Engineer: How does a nanobody grip a site made mostly of exposed strands, where charged side chains lie among nonpolar ones? The target is GrlR, a T3SS negative regulator from Rhodopseudomonas.

Target sequence: MTNCLRGFYTAEFETARKKAHGVVMLQDGQIRGGDSSFAYVGSYTQDGARVFGNLRGTRHANADHPDHYSVFGIDPVDVDFDGVASDGYVSIEGSARETPSLSMRALLKRIGD

Starting nanobody: QVQLQESGGGLVQPGSSLRLSCAASGFTFDFYFMHWVRQAPGKGPEWVSIISIFRGITNYATSVKGRFSISRDNPSKTLYLQMNSLRPEDSAVYYCARDAFYDSSSYYGGNFKYRGQGTQVTVSS

Predicted structure:
């Protein structure tokens, strides 16, 4: 079955430090999105149901507010990730290059094209 | 329906090793992180370990770190726990559990919605 990842997604991210919620657009191997604190720019490759790539999170909001901390505790952050797509969801695991011992996971849910 | 079936428990002497298995069915195994949880008689559940789907990222409770090793085989939909240097305090029913993060449920802490019936491990001299 062909999994077309093109679309607009809600995203829930989590590390041991924090959980955050955002939105992302996946299109033609490109990732664009953000949350209240960070803009996301990156790329993905799809091989069947498997997805992998990288994403850079760059702060766009004031870091002094407690709710604006990165789930990795750093900014900017470079994340390498792997995932699997199924039924309009993408289950993701990854780590920041800057703090490779701190793992991340995320769930993307398609909400539009 | 989600089905998880643990096996490989038994009665062993202190210092022994055991390998537990967990056969999964009724859901897409490759979509979920997986856990081991244990429960001794008269006590609450105790989280033991977690494993990611394909990056091999693992974590362990302090009480078992260095002695236990979690692994999975996605093609066969099977989760494993290798338990080395077993101690009497490791005696418990061991459950495999499906991670709750992607179900909008509580994540680990020993109270998982989807777990099996368990396999008994008894370590005594």
């Amino acid at each position: 079955m062909t999994n077309c990842l093109r679309g607009f997604y809600t995203a829930e991210f989590e590390t041991a430090r924090k959980k955050a919620h955002g939105v992302v657009m996946l299109q033609d191997g490109q990732i664009r999105g953000g949350d209240s604190s960070f803009a996301y720019v990156g790329s993905y490759t799809q091989d069947g149901a498997r997805v992998f790539g990288n994403l850079r999170g760059t702060r766009h909001a004031n870091a002094d507010h407690p709710d604006h901390y990165s789930v990795f505790g750093i900014d900017p952050v470079d994340v390498d990730f792997d995932g699997v797509a199924s039924d309009g969801y993408v289950s993701i695991e990854g780590s920041a290059r800057e703090t490779p011992s701190l793992s991340m996971r995320a769930l993307l849910k398609r909400i539009g094209d | 329906q989600v089905q998880l079936q643990e096996s490989g428990g038994g009665l062993v002497q202190p210092g022994s090793s055991l390998r537990l298995s967990c056969a999964a069915s009724g859901f897409t195994f490759d979509f979920y992180f997986m856990h081991w949880v244990r429960q001794a008689p008269g006590k609450g559940p105790e989280w033991v370990s977690i494993i990611s789907i394909f990056r091999g990222i693992t974590n362990y409770a302090t009480s078992v770190k260095g002695r236990f090793s979690i692994s999975r085989d996605n093609p066969s939909k099977t989760l494993y726990l290798q338990m080395n240097s077993l101690r009497p305090e490791d005696s418990a029913v061991y459950y495999c559990a499906r991670d709750a993060f992607y179900d909008s449920s509580s994540y680990y802490g020993g109270n998982f919605k989807y777990r099996g019936q368990g396999t008994q491990v008894t370590v005594s001299s």

Analyst: It has to cover nonpolar surface while giving partners to any polar groups it shields from water. Every structure and binding outcome here is a prediction from a modeled interface, with nothing measured. Numbering runs sequentially along each chain, without an antibody scheme. Replaced residues are always the binder's, and the residues they touch are the target's.

Engineer: The first step is F33Y, in CDR1, where F33 rests against the target's E93 and R105. What does a hydroxyl do?

Analyst: The score is about level, so the baseline, the best design so far, keeps F33. Y33 touches R105 but leaves E93. The binder's S52 also loses its hydrogen bond to E93, while its R55 gains one to the backbone of target D80, which may compensate.

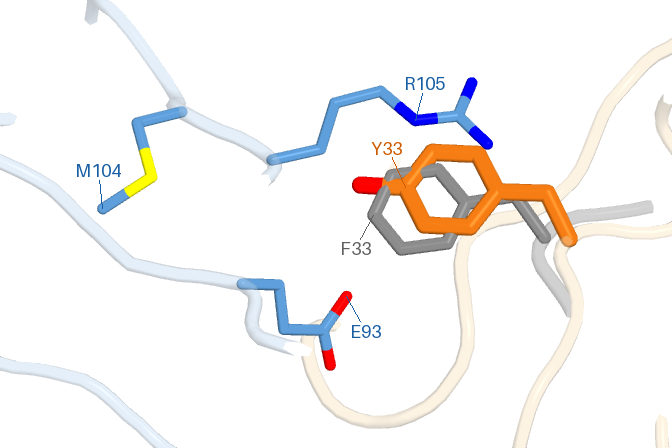
F33Y, with the old side chain gray, the new one orange, and target E93, M104 and R105 blue. Each close-up shows one of several predicted models, with close polar atoms joined by dashes; the text goes by what most predictions agree on, which may be fewer bonds.

Engineer: In CDR2, I57 lies against S103, on a target loop. What about I57D?

Analyst: That is expected to hurt badly, and I57 stays. No reliable pose emerges, so contacts cannot explain it. An acid may be unwelcome so near the target's E93.

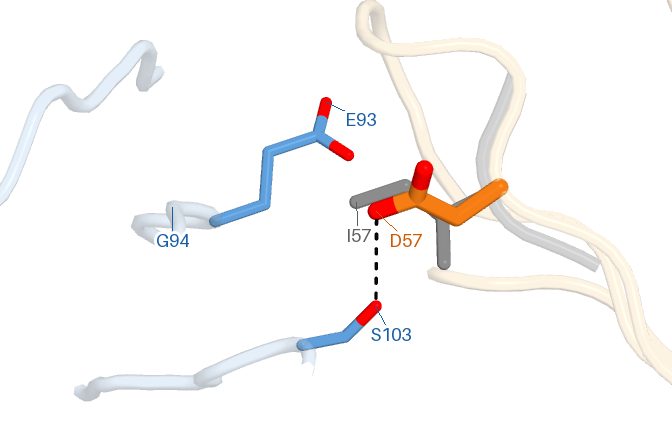
I57D beside target E93, G94 and S103.

Engineer: I53, also in CDR2, makes only a backbone hydrogen bond to E93. How does I53L compare?

Analyst: It is superior by the score and becomes the baseline. L53 keeps that bond and settles against S91, I92 and E93. Binder R55 gains a hydrogen bond to the D80 backbone, though binder F54 stops packing against E93. Leucine branches farther from the backbone than isoleucine, which probably fits this strand better.

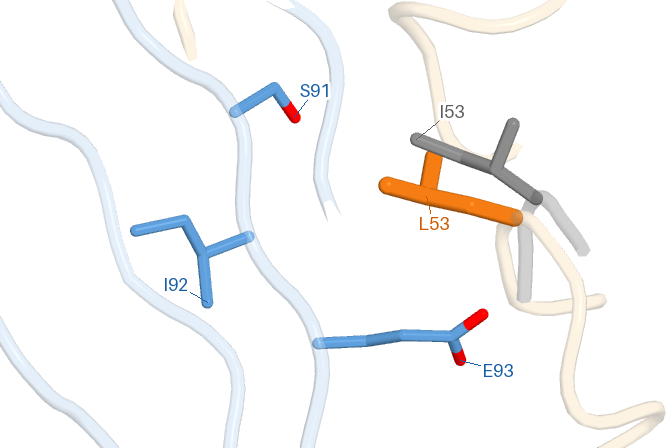
I53L beside target S91, I92 and E93.

Engineer: Back at F33, against E93 and R105, what does F33W do?

Analyst: It is expected to make little difference and is not carried forward. W33 touches R105 without E93, as tyrosine does. Any of these rings seems adequate beside the arginine.

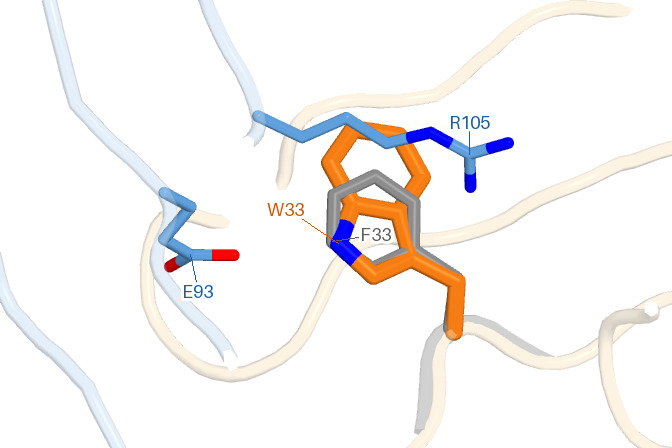
F33W with target E93 and R105.

Engineer: L53 now covers S91, I92 and E93. What about L53W?

Analyst: By the score it is far inferior, so leucine remains. The variant has no dependable pose. An indole may be too bulky where the binder's backbone sits close enough to bond with E93.

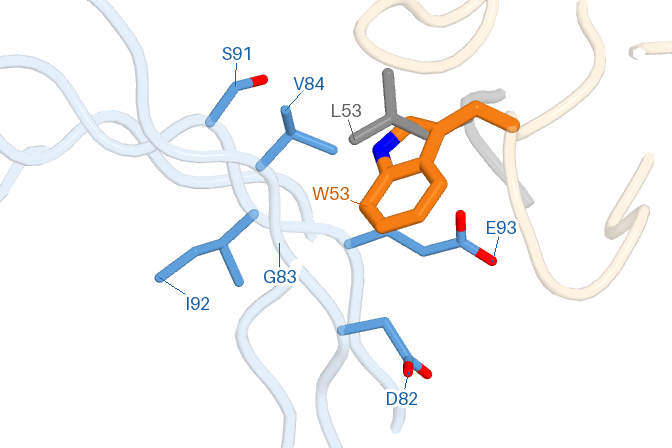
L53W among target D82 to V84 and S91 to E93.

Engineer: The next step is F54V+F101N. F54 touches R50, D82, G83 and V84, with a backbone bond to E93. F101, in CDR3, covers E12, E14, R105, A106 and L107. How does the pair fare?

Analyst: It is expected to help, and both replacements enter the baseline. V54 keeps D82 and the backbone bond, while N101 only grazes S91, R105 and L107. Binder D30 now meets target V84, and binder F33 leaves E93. The thinner contacts do not explain the gain. Smaller residues might let the loops settle better, but neither replacement can be credited alone.

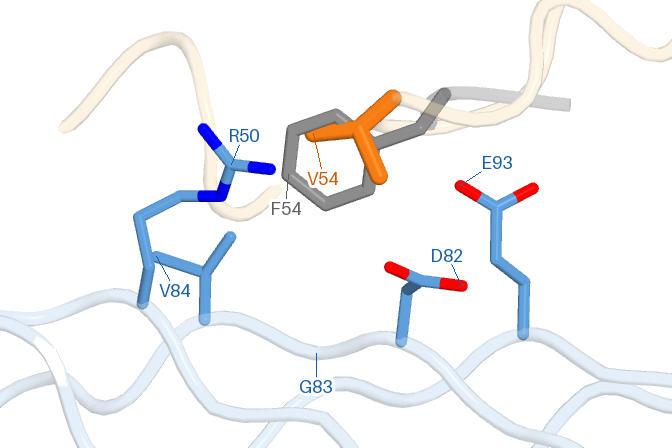
F54V with target R50, D82, G83, V84 and E93.

Engineer: Then N101R+Y102T. N101 has only those glancing contacts, and Y102 lies on E14, R105, A106 and L107, hydrogen bonding to the backbone of R105 and A106. What follows?

Analyst: The pair is inferior by the score and is dropped. R101 reaches Y89 and L107, T102 touches L107 and hydrogen bonds to E12, and the binder's Y107 meets target R105. These contacts may not repay the loss of the ring, though the arginine could also be responsible.

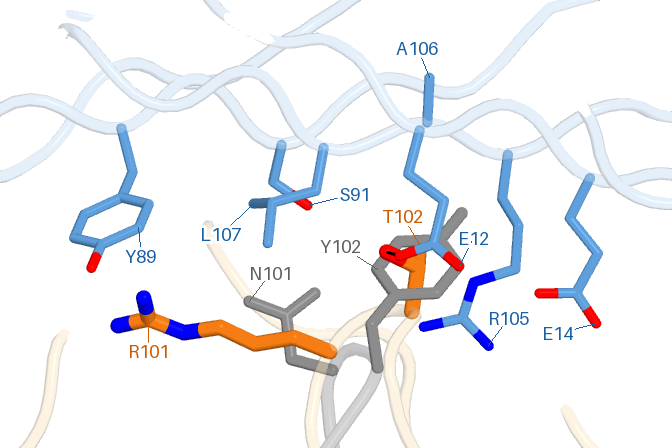
N101R+Y102T with target E12, E14, Y89, S91 and R105 to L107.

Engineer: S52, in CDR2, hydrogen bonds to E93. What happens with S52I?

Analyst: It is expected to hurt greatly, so serine stays. There is no trustworthy pose, but isoleucine has no hydroxyl and would plausibly crowd the carboxylate while depriving it of a partner.

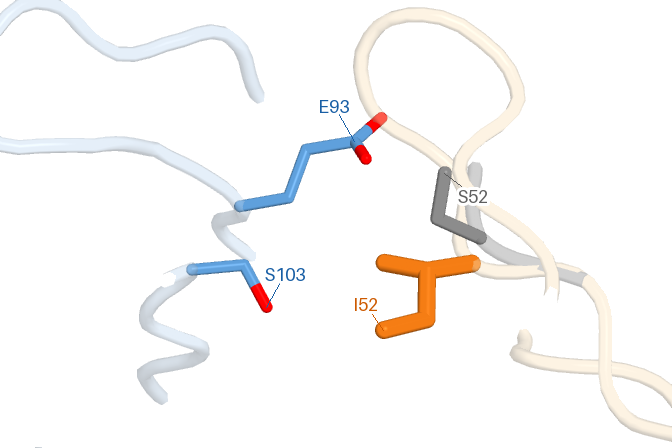
S52I laid onto the earlier design's pose, near target E93 and S103.

Engineer: And L53F+V54L? L53 sits on S91, I92 and E93, V54 sits on D82, and both bond to E93 through the backbone.

Analyst: Together they are far inferior by the score, and the baseline stands. The binder cannot be placed with confidence. Enlarging both neighbors may push the loop off the strand, although their effects cannot be separated.

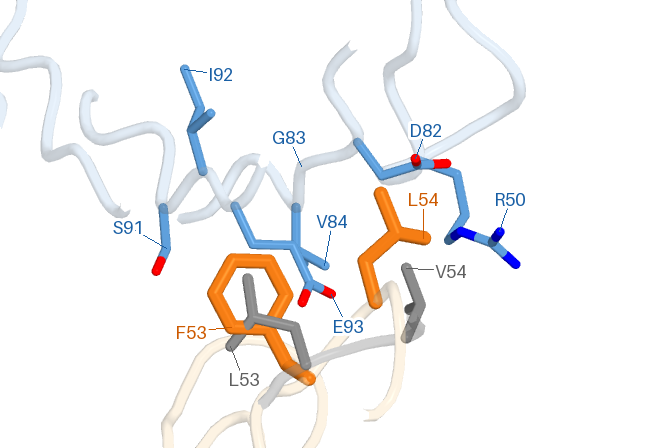
L53F+V54L laid onto the earlier design's pose, near target D82 to V84 and S91 to E93.

Engineer: S52R puts a positive side chain where serine bonds to E93. How does that do?

Analyst: Expect it to hurt severely; S52 is retained. No convincing pose appears despite the complementary charge. With isoleucine also faring poorly, the likely reading is that this position has room only for something small.

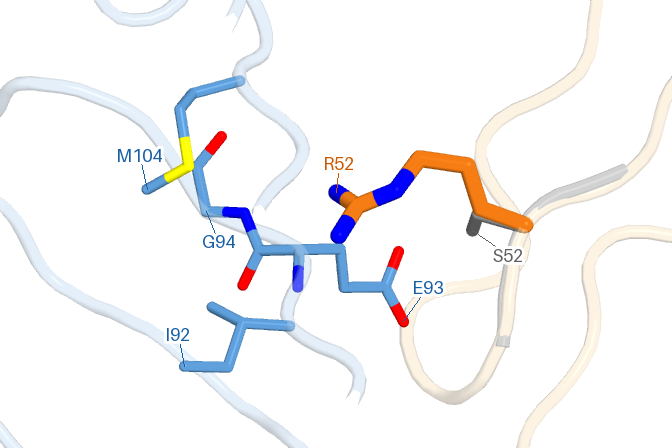
S52R laid onto the earlier design's pose, near target I92, E93, G94 and M104.

Engineer: Y102 contacts E14 and R105 through L107, with those hydrogen bonds to the target backbone. What of Y102F?

Analyst: It is far superior by the score and becomes the baseline. F102 gives up the hydrogen bonds but extends its packing to E12 and F13. Binder F33 regains E93, while binder I57 leaves S103. Without the hydroxyl, the ring is probably freer to lie across both strands.

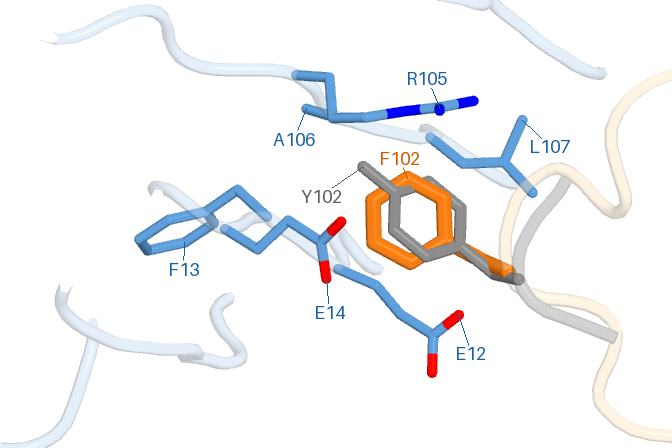
Y102F with target E12 to E14 and R105 to L107.

Engineer: In CDR1, F31 contacts V84, S86, Y89, V90, S91 and L107, and makes a backbone hydrogen bond to S91. What does F31S do?

Analyst: It is expected to hurt a great deal and is set aside. No reliable pose remains to inspect. A small polar residue presumably leaves this largely nonpolar patch uncovered.

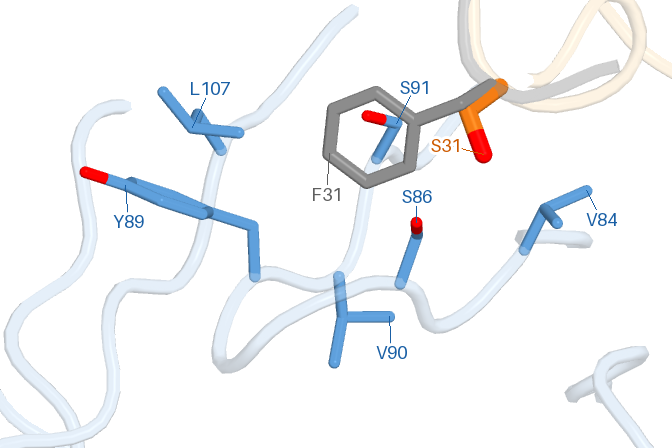
F31S with target V84, S86, Y89 to S91 and L107.

Engineer: And F31A, on that same patch?

Analyst: Alanine is inferior to the baseline by the score, so F31 stays. A31 keeps the backbone bond but packs only against V84. Binder F33 loses E93, and binder F102 loses F13. The ring seems both to fill the patch and to steady other parts of the interface.

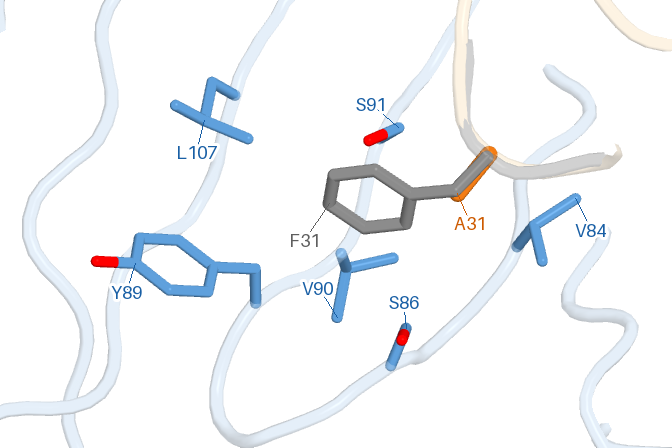
F31A beside target V84, S86, Y89 to S91 and L107.

Engineer: What if the ring on that patch gains a hydroxyl, with F31Y?

Analyst: That too is expected to hurt, leaving the baseline unchanged. Y31 holds most of the contacts but loses L107, while binder R55 adds packing against D82. The hydroxyl may shift the ring away from the leucine or be costly to bury.

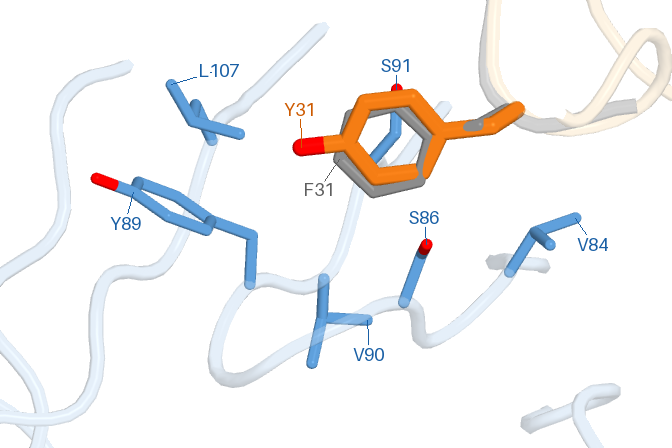
F31Y among target V84, S86, Y89 to S91 and L107.

Engineer: F102 spans E12 through E14 and R105 through L107. How does F102T compare?

Analyst: The score makes it inferior, and F102 is kept. T102 merely brushes E12, E14 and L107, and binder F33 loses E93. Binder D103 gains a salt bridge to target K19, and binder S104 a hydrogen bond to E14. Those polar links apparently cannot substitute for a broad aromatic face.

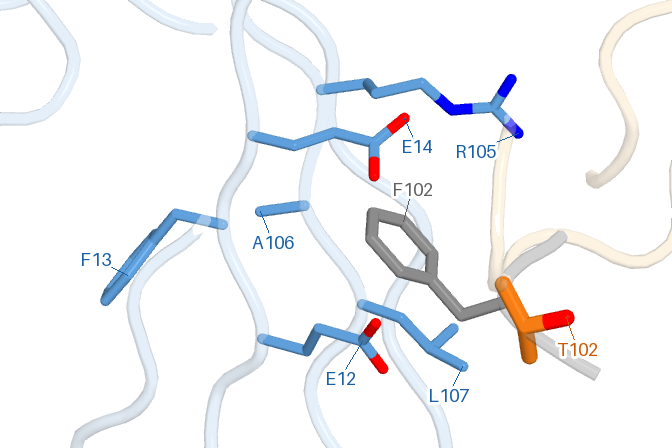
F102T with target E12 to E14 and R105 to L107.

Engineer: L53N swaps the leucine on S91, I92 and E93 for an amide of similar size. What is the prediction?

Analyst: It is expected to hurt, so L53 remains. N53 retains the backbone bond to E93 but none of the packing. That suggests nonpolar character matters here along with size and shape.

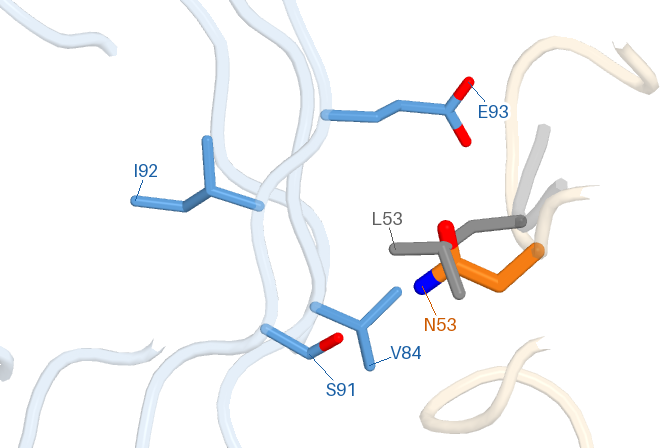
L53N beside target V84, S91, I92 and E93.

Engineer: Now F31H+R55Y. F31 occupies the patch around V84 and Y89. R55, in CDR2, forms a salt bridge with D82, lies against E93 and G94, and hydrogen bonds to S95, to the D80 backbone and, through its own backbone, to E93. What results?

Analyst: The pair is far inferior by the score and is not adopted. It yields no credible pose. Losing either the nonpolar ring or the arginine's polar network could be responsible, and this step cannot divide the blame.

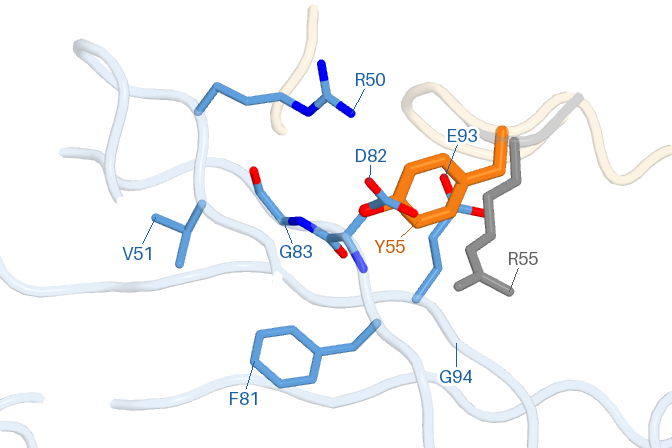
R55Y laid onto the earlier design's pose, near target R50, F81, D82, E93 and G94.

Engineer: Which design comes out best overall?

Analyst: The one carrying I53L+F54V+F101N+Y102F. It is far superior to the start by the score, and its interface is predicted with confidence.

Its sequence: QVQLQESGGGLVQPGSSLRLSCAASGFTFDFYFMHWVRQAPGKGPEWVSIISLVRGITNYATSVKGRFSISRDNPSKTLYLQMNSLRPEDSAVYYCARDANFDSSSYYGGNFKYRGQGTQVTVSS

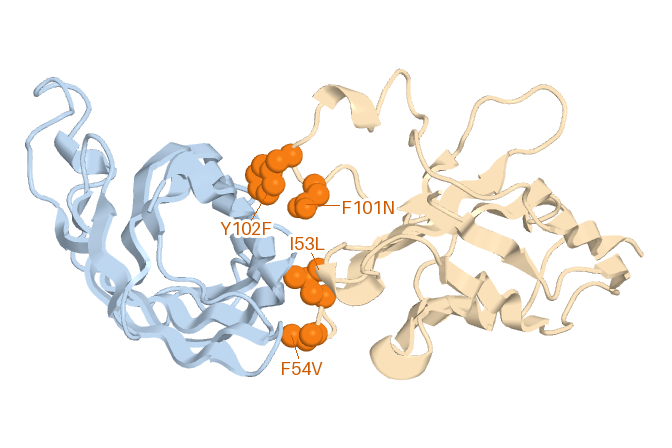
The whole final complex, with the target pale blue, the binder pale orange, and side chains that differ from the start as orange spheres.

Engineer: So what does this target want from a binder?

Analyst: The predictions favor phenylalanine at binder positions 31 and 102, one on the target patch around V84 and Y89, the other across the strands bearing E14 and R105. Tyrosine and the smaller residues tried are inferior at both.

In CDR2, they favor a close fit around target E93: a small hydrogen bond donor at 52, leucine at 53, and backbone bonds from 53 through 55. Binder R55 pairs with target D82, and binder D99 with target R105, though neither is tested alone. The smaller V54 and N101 are favored as a pair, and position 33 accepts any of the aromatics tried.

They weigh against bulk at 52, a large ring or polar amide at 53, and an acid at 57. Extra polar contacts are not expected to make up for lost aromatic packing.